Designing a minibinder against a Methanobrevibacter DUF1284 protein

The target is a DUF1284 domain-containing protein from Methanobrevibacter, shown as a sequence that may be just one domain of it: MKIKLRGHHLLCLQGFQGYGYNDSFVKNMTYINNLRKSENTTITITNKADDICRCCPNLKNDLCGNEKQNAEIIKMDNEILSKIDNSKEYDALKLFNETKHIFNSKNSVKDICEDCCWHEKCLFYKNLK

The starting design is a helical minibinder of 76 residues: MRNYTKADYALAYRISSRAMARADREDLTVEEVFELYARELARRGIDLDNLEFFNAYFRYANDLRVRMGLIPPDEQ

Predicted starting complex, target first:
């Protein structure tokens, strides 16, 4: 099974508690959150709209929000991707374990998660030191 | 009103696992895999549009993987 994920979704999936923009988004994210926990799932990295974005109400013309918002998200994705190895395909269990190890404190995600509107409901952010 | 049992969740897990294996052979997308096993479950009277089943099934699948030692328990 192959899933396309962008950089910041590598962190957001780990904090997902079923809160999201609408029911369609939440169902899709729940499904993908389940798939990533399978030993037969491979992650393909992208810097564009991914399999979570497909059901996002903010996706317009292949952009997440307006051009400025989308550029900020790409910058965040690239920051996260710069700290993992140089592969395009990953074993899902290994990748999510690696990202949990790398991004293990609030300081390590300061430039990524601090301004996120979901951080009050995000288990990933809340559980960081 | 449909009451789902642990046998229904176990069946859904097996059908989902077969669909994922097929996806590797046929290069199926995430959406195509979901459609395949949702159709197979519907043939057996299991409706993934029912939110109670949908959420309970994925909780069952997660708990099973934890019991098998494949993933760590969820944290709060």
């Amino acid at each position: 099974m192959k899933i396309k994920l962008r950089g910041h979704h590598l962190l957001c999936l780990q904090g997902f508690q079923g809160y999201g923009y609408n029911d369609s988004f939440v169902k899709n994210m729940t499904y993908i959150n389940n798939l990533r926990k399978s030993e037969n799932t491979t992650i393909t990295i992208t810097n564009k709209a991914d399999d979570i974005c497909r059901c996002c109400p903010n996706l317009k013309n292949d952009l997440c929000g307006n051009e400025k918002q989308n550029a900020e998200i790409i910058k965040m994705d690239n920051e996260i991707l710069s700290k993992i190895d140089n592969s395009k395909e990953y074993d899902a269990l290994k990748l999510f374990n690696e990202t949990k190890h790398i991004f293990n404190s609030k300081n390590s995600v300061k430039d990524i998660c601090e301004d996120c509107c979901w951080h009050e409901k995000c288990l990933f952010y809340k559980n960081l030191k | 009103m449909r009451n789902y049992t642990k046998a229904d969740y176990a069946l859904a897990y097996r059908i989902s696992s077969r669909a994922m294996a097929r996806a590797d052979r046929e290069d199926l997308t995430v959406e195509e895999v979901f459609e395949l096993y949702a159709r197979e479950l519907a043939r057996r009277g299991i409706d993934l549009d029912n939110l109670e089943f949908f959420n309970a099934y994925f909780r069952y699948a997660n708990d099973l993987r934890v019991r098998m030692g494949l993933i760590p328990p969820d944290e709060q």

The site spans the target's opening strand (M1 to I3), a helix from V26 to K37, the loop after it, and nearby D51, R54 and L93. All structures and binding outcomes here are predicted by computation, and none has been measured. Mutations are always in the binder, and each design is built on and compared with the best design so far, initially the starting one.

Problem: Binder R65, in helix 3, hydrogen-bonds to target N34 and lies against K37. What does R65->Q do?

Solution: The design ranks lower, and no reliable pose emerges. Glutamine can still hydrogen-bond, so arginine's reach or charge may be what matters.

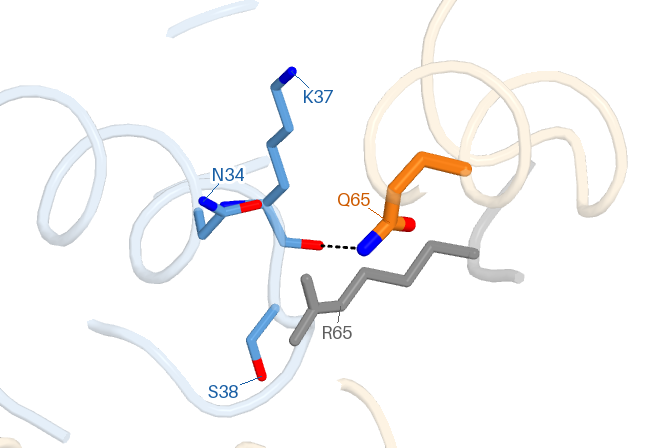
R65->Q near target N34, K37 and S38, with the old side chain gray, the new one orange and target residues blue. These views use one predicted model apiece and draw its polar contacts as dashes; the description keeps to bonds found in a majority of the models.

Problem: Binder V30, in helix 2, nestles among target M1, I3, Y31 and D51, and its backbone hydrogen-bonds to Y31. How does V30->D fare?

Solution: Predicted binding is far weaker, with no dependable placement. Aspartate probably buries a charge among nonpolar groups, beside the already negative D51.

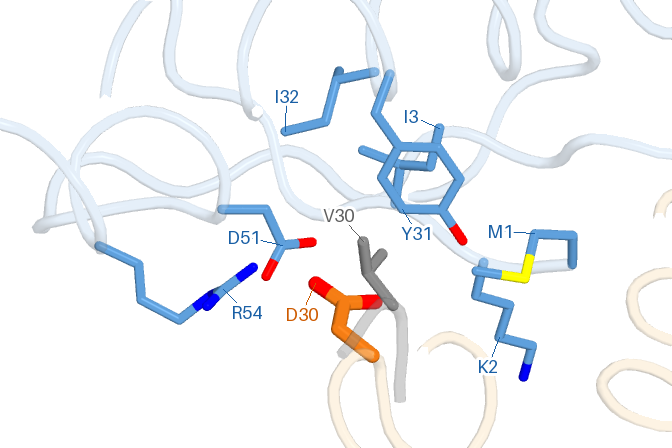
V30->D overlaid on the earlier pose, among target M1, I3, Y31 and D51.

Problem: In the binder's loops, T29 grazes target M1, D49 forms a salt bridge with K27, L70 rests on E39, and E75 brushes K100 and N127. What follows from T29->L/D49->L/L70->Q/E75->N?

Solution: The set is computed to be strongly unfavorable, and its pose is uncertain. Losing the salt bridge is a plausible cause, though no mutation is tested alone.

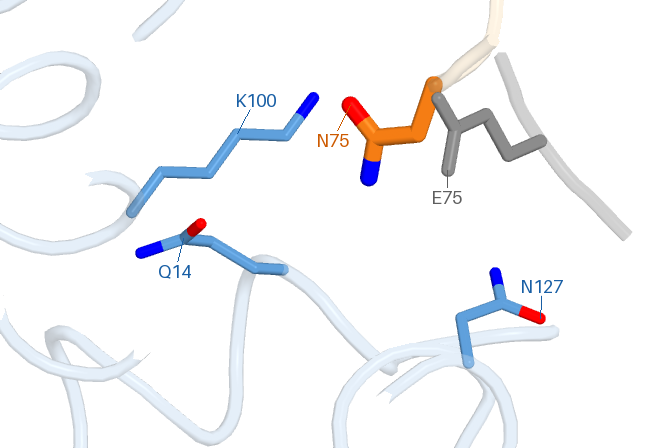
E75->N overlaid on the earlier pose, near target Q14, K100 and N127.

Problem: Binder D24 hydrogen-bonds to the backbone of target M1, F34 and Y37 press on target Y31, and L48 skims K27. What about D24->E/F34->D/Y37->L/L48->I?

Solution: This design ranks far lower and cannot be placed with confidence. Removing both aromatic rings from around target Y31 may contribute, as may lengthening D24.

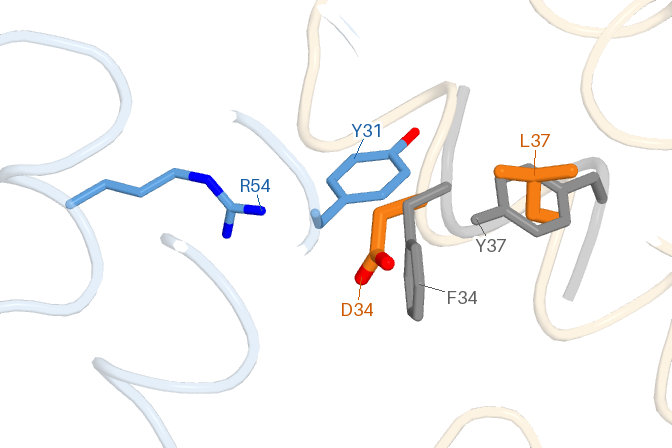
F34->D/Y37->L with target Y31 and R54.

Problem: Binder loop residue I71 sits against target K37 and L93. Does I71->M change anything?

Solution: It is expected to reduce affinity, and the model finds no secure pose. Both side chains are nonpolar, so the contacts offer no clear explanation.

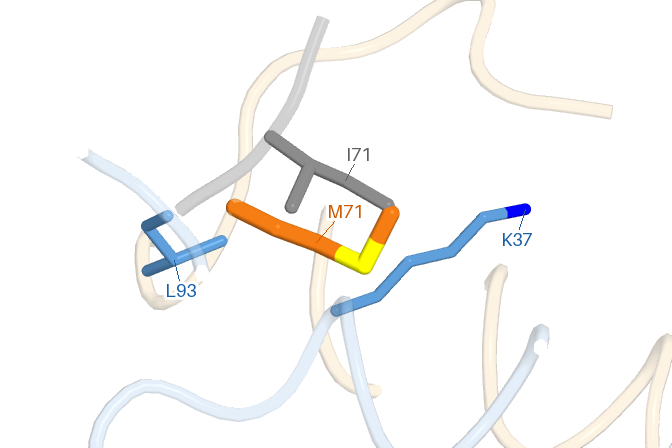
I71->M beside target K37 and L93.

Problem: Binder A23 grazes target M1, D24 bonds to its backbone, V30 sits between M1, I3 and Y31, and L48 skims K27. How does A23->Y/D24->E/V30->A/L48->F compare?

Solution: Predicted binding is much weaker, and the arrangement is unresolved. Alanine may underfill the space valine occupies, but the other mutations could share the blame.

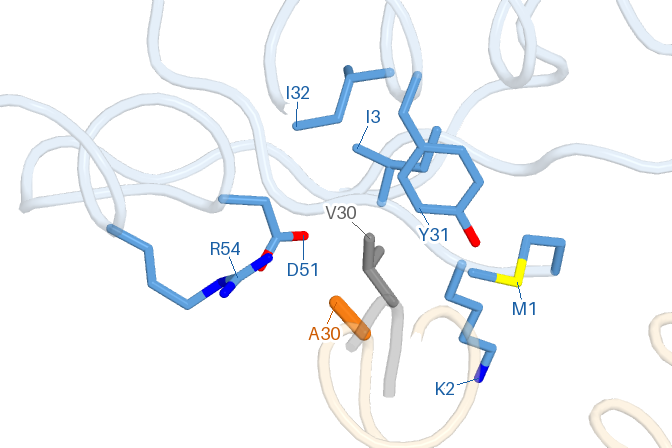
V30->A overlaid on the earlier pose, among target M1, I3, Y31 and D51.

Problem: Binder Y37, in helix 2, leans on target Y31. What is the effect of Y37->E?

Solution: The design ranks far higher and becomes the best design so far. E37 still lies against target Y31 and now hydrogen-bonds to it, suggesting that a carboxylate suits the tyrosine hydroxyl better than another ring does. Binder M20 also reaches target S38 and R65 bonds to the backbone of N34, while V30 loses its backbone bond to Y31.

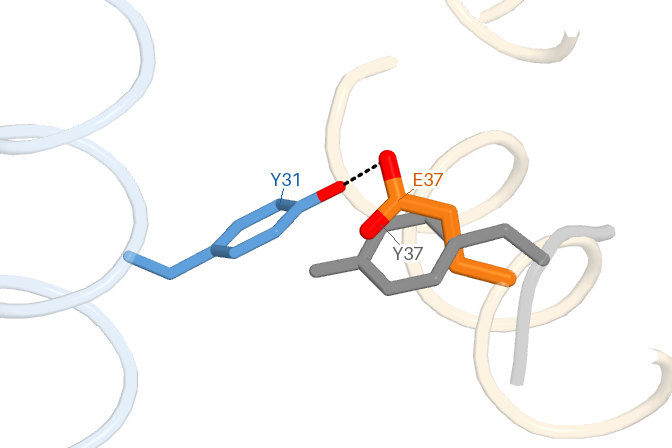
Y37->E beside target Y31.

Problem: With E37 carried forward, binder F54 in helix 3 covers target K27, T30 and Y31. What does F54->M do?

Solution: Predicted binding is about the same, and the mutation is not kept. Methionine retains target T30 and Y31, while small gains and losses elsewhere seem to cancel. A ring appears unnecessary here.

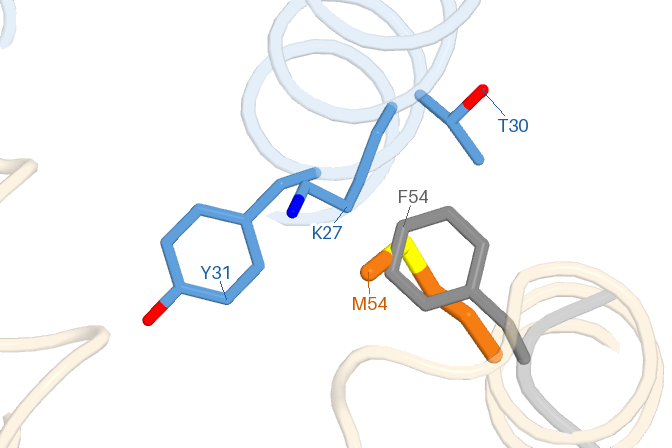
F54->M against target K27, T30 and Y31.

Problem: Binder M20 contacts target M1, L35 and S38, D24 bonds to the M1 backbone, F54 covers K27, T30 and Y31, and A61 brushes N34. What comes of M20->I/D24->L/F54->N/A61->V?

Solution: The combination is computed to be highly unfavorable and gives no trustworthy pose. Leucine cannot make D24's hydrogen bond and asparagine offers little nonpolar surface, either of which might matter.

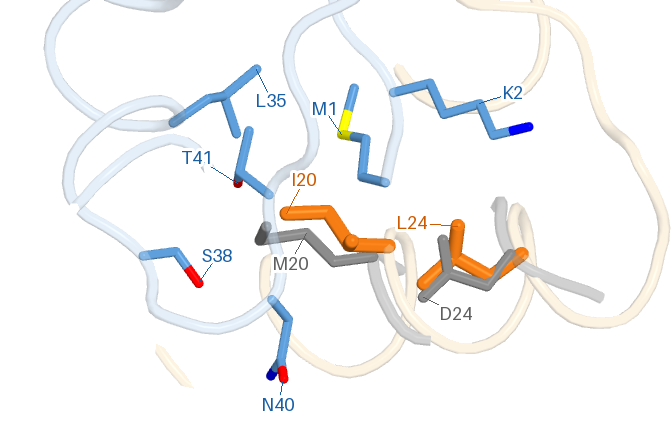
M20->I/D24->L overlaid on the earlier pose, near target M1, L35 and S38.

Problem: Binder E31 forms a salt bridge with target R54, and binder F54 covers K27, T30 and Y31, while loop residues L48 and E75 make no lasting contact. How does E31->R/L48->F/F54->M/E75->L fare?

Solution: It is expected to enhance affinity, and this becomes the best design so far. F48 meets target Y31, L75 lies on K37 and L93, and M54 keeps T30. Binder R31 rests against target R54 despite their like charges. The new nonpolar loop contacts may outweigh the lost salt bridge, but none of the mutations can be credited individually, and F54->M alone was neutral.

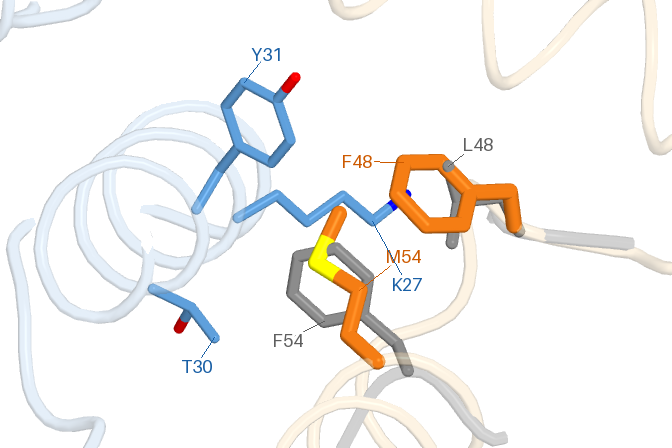
F54->M/L48->F near target K27, T30 and Y31.

Problem: The binder now carries R31, E37, F48, M54 and L75. Its K6, in helix 1, has no steady contact with the target. What does K6->E do?

Solution: The ranking is essentially unchanged, so K6 stays. Glutamate makes no lasting contact either, which probably explains why the charge reversal matters so little.

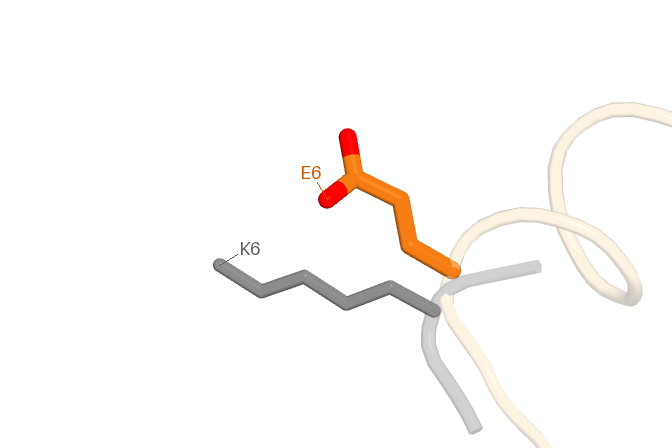
K6->E, with no target residue close enough to draw.

Problem: Binder R31 rests on target R54, F34 and E37 engage target Y31, and R65 now forms a salt bridge with E39. What follows from R31->E/F34->V/E37->M/R65->G?

Solution: Predicted binding is far weaker. Binder E31 only grazes target R54, without recovering the salt bridge. V34 keeps contact with target Y31, but M37 hardly reaches it and G65 has no steady partner. Losing the polar links of E37 and R65, along with D24's bond to target M1, is a likely cause.

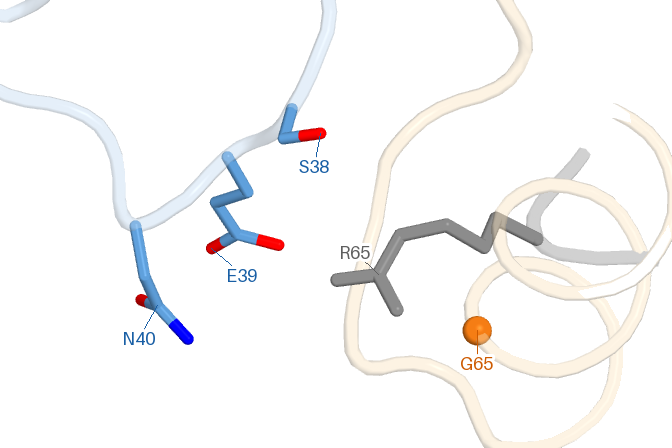
R65->G near target S38, E39 and N40.

Problem: Binder A23, L28 and T29 each graze target M1, and D49 pairs with K27. What about A23->L/L28->Y/T29->Y/D49->E?

Solution: The design ranks much lower, with no convincing pose. Larger side chains may crowd target M1, and the longer glutamate may fit K27 less well.

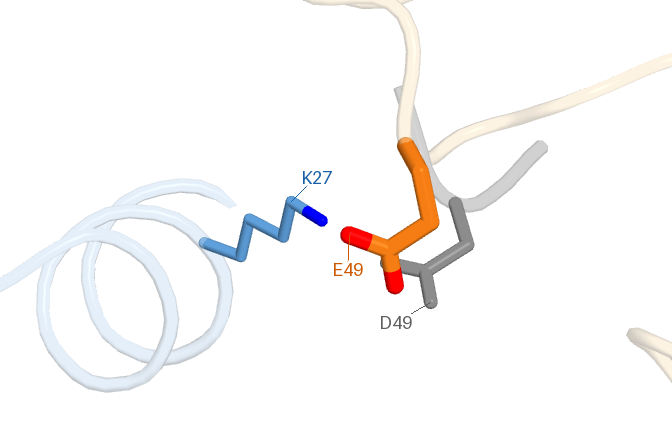
D49->E overlaid on the earlier pose, beside target K27.

Problem: Binder R31 lies on target R54, L51 on V26, K27 and T30, and F58 on T30, Y31 and N34, while P72 brushes L93. How does R31->Q/L51->F/F58->W/P72->F compare?

Solution: It is expected to reduce affinity sharply. Binder Q31, F51 and F72 make no lasting contacts, and W58 touches target N34 and L35, giving up T30 and Y31. The bigger rings may fit poorly along the target helix.

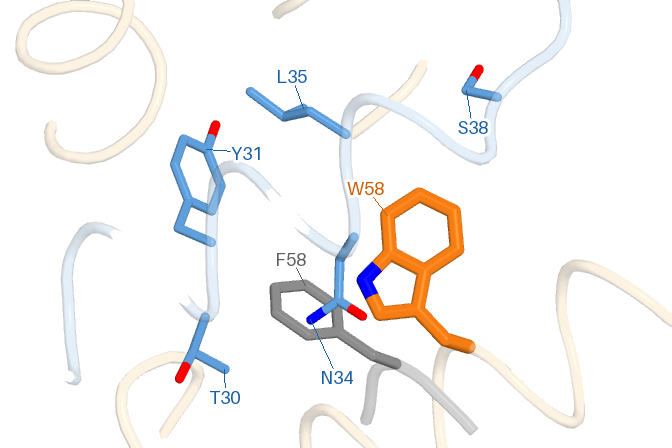
F58->W near target T30, Y31, N34 and L35.

Problem: Binder F34 and E37 engage target Y31, F58 spans T30, Y31 and N34, and L70 rests on E39. What is the effect of F34->L/E37->D/F58->S/L70->R?

Solution: The set is computed to be very unfavorable. Binder L34 still touches target Y31, D37 keeps the hydrogen bond without the packing, and R70 gains a salt bridge with E39. S58, however, retains only N34. Lost packing over target T30 and Y31 probably outweighs the new charge pair.

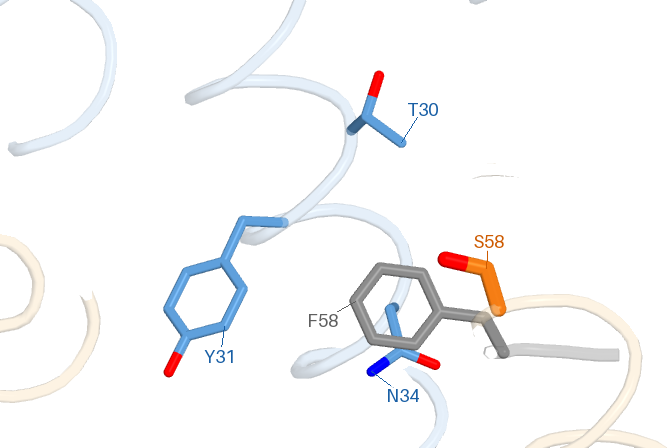
F58->S near target T30, Y31 and N34.

Problem: Binder A23 grazes target M1, F48 meets Y31, R65 pairs with E39, and L75 lies on K37 and L93. What does A23->D/F48->M/R65->W/L75->F do?

Solution: The design ranks far lower, and the binder shifts position. F75 keeps leucine's partners, but D23 and M48 have no steady contact, and W65 trades the salt bridge for packing on target K37 and S38. D24's hydrogen bond also goes, so the cost is probably spread across the interface.

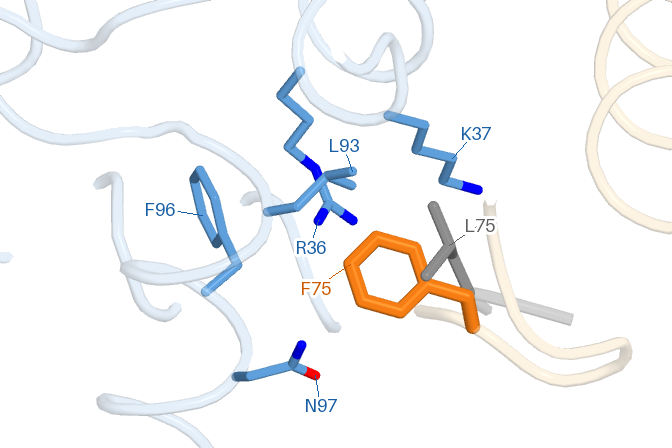
L75->F near target K37, L93 and F96.

Problem: Binder V30 sits among target M1, I3, Y31, I32, L35 and D51, F34 touches Y31, L51 covers V26, K27 and T30, and Q76's backbone bonds to K37. What comes of V30->N/F34->Y/L51->S/Q76->G?

Solution: Predicted binding is much weaker, and no pose is reliable. Polar replacements for V30 and L51 probably undermine their packing, in line with the earlier V30->D result.

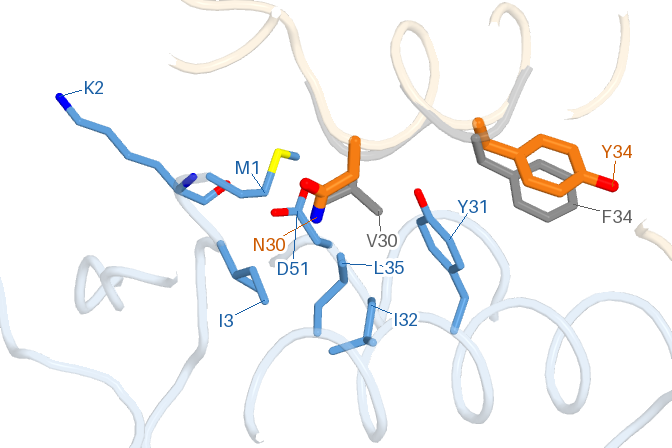
V30->N/F34->Y overlaid on the earlier pose, near target M1, I3, Y31 and L35.

Problem: Binder S17, in helix 1, makes no lasting contact with the target. How does S17->T fare?

Solution: Predicted binding barely moves, and serine is retained. The added methyl group finds no steady partner on the target.

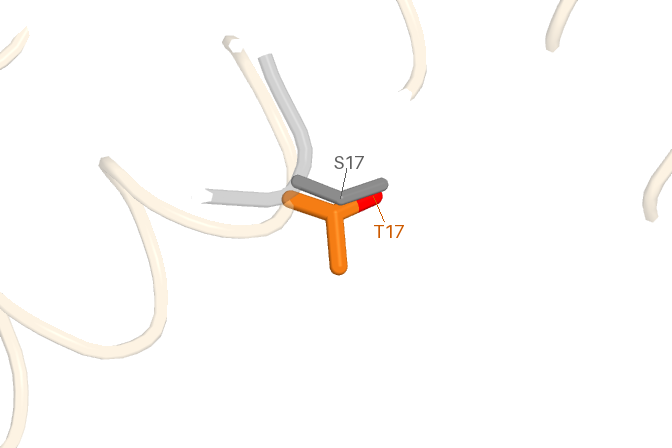
S17->T, with no target residue near enough to show.

Problem: Binder M20, in helix 1, lies against target M1 and L35. What does M20->K do?

Solution: The mutation is computed to be strongly unfavorable and leaves the pose in doubt. Lysine is similarly long and flexible, so its charge is the likely difficulty on this nonpolar patch.

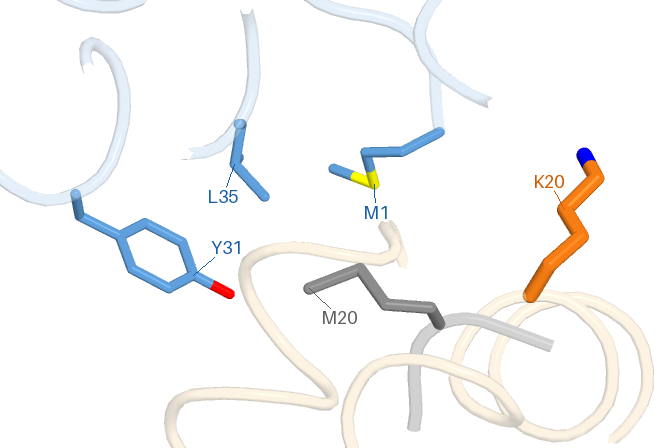
M20->K overlaid on the earlier pose, near target M1, Y31 and L35.

The best design overall carries E31->R/Y37->E/L48->F/F54->M/E75->L, ranks far higher than the start and has a confidently predicted interface: MRNYTKADYALAYRISSRAMARADREDLTVREVFELEARELARRGIDFDNLEFMNAYFRYANDLRVRMGLIPPDLQ

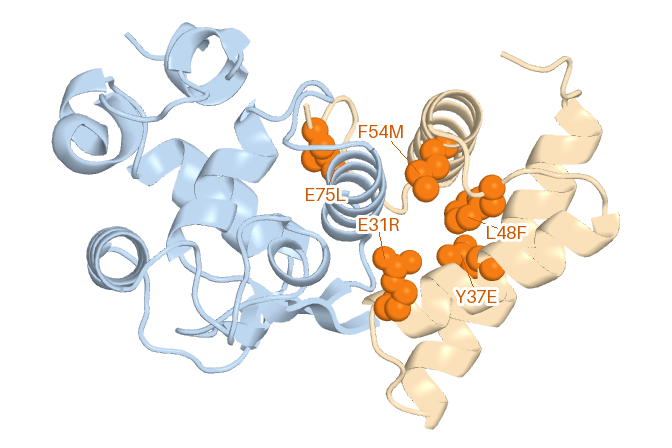
The final complex, with the target pale blue, the binder pale orange and side chains that differ from the start as orange spheres.

For this target, the predictions favor surrounding its Y31 with nonpolar side chains, from binder V30, V33, F34, F48 and F58, and offering it a hydrogen bond from glutamate at binder position 37, the clearest single gain. They also favor uncharged, nonpolar residues at binder positions 20 and 30, against target M1 and L35.

Along the target helix, the preferred binder has L51, either phenylalanine or methionine at 54, and a long, positive R65 near target E39. Its I71 and L75 pack around the helix end and the following loop. Binder D24 and D49 supply polar links to the target's M1 backbone and K27, although these, like many positions, are changed only in groups.

The predictions argue against putting charge at binder positions 20 or 30 and, less directly, against resizing F58 or adding bulk around target M1. They do not favor salt bridges at the expense of packing, and the changes tried away from the interface make little difference.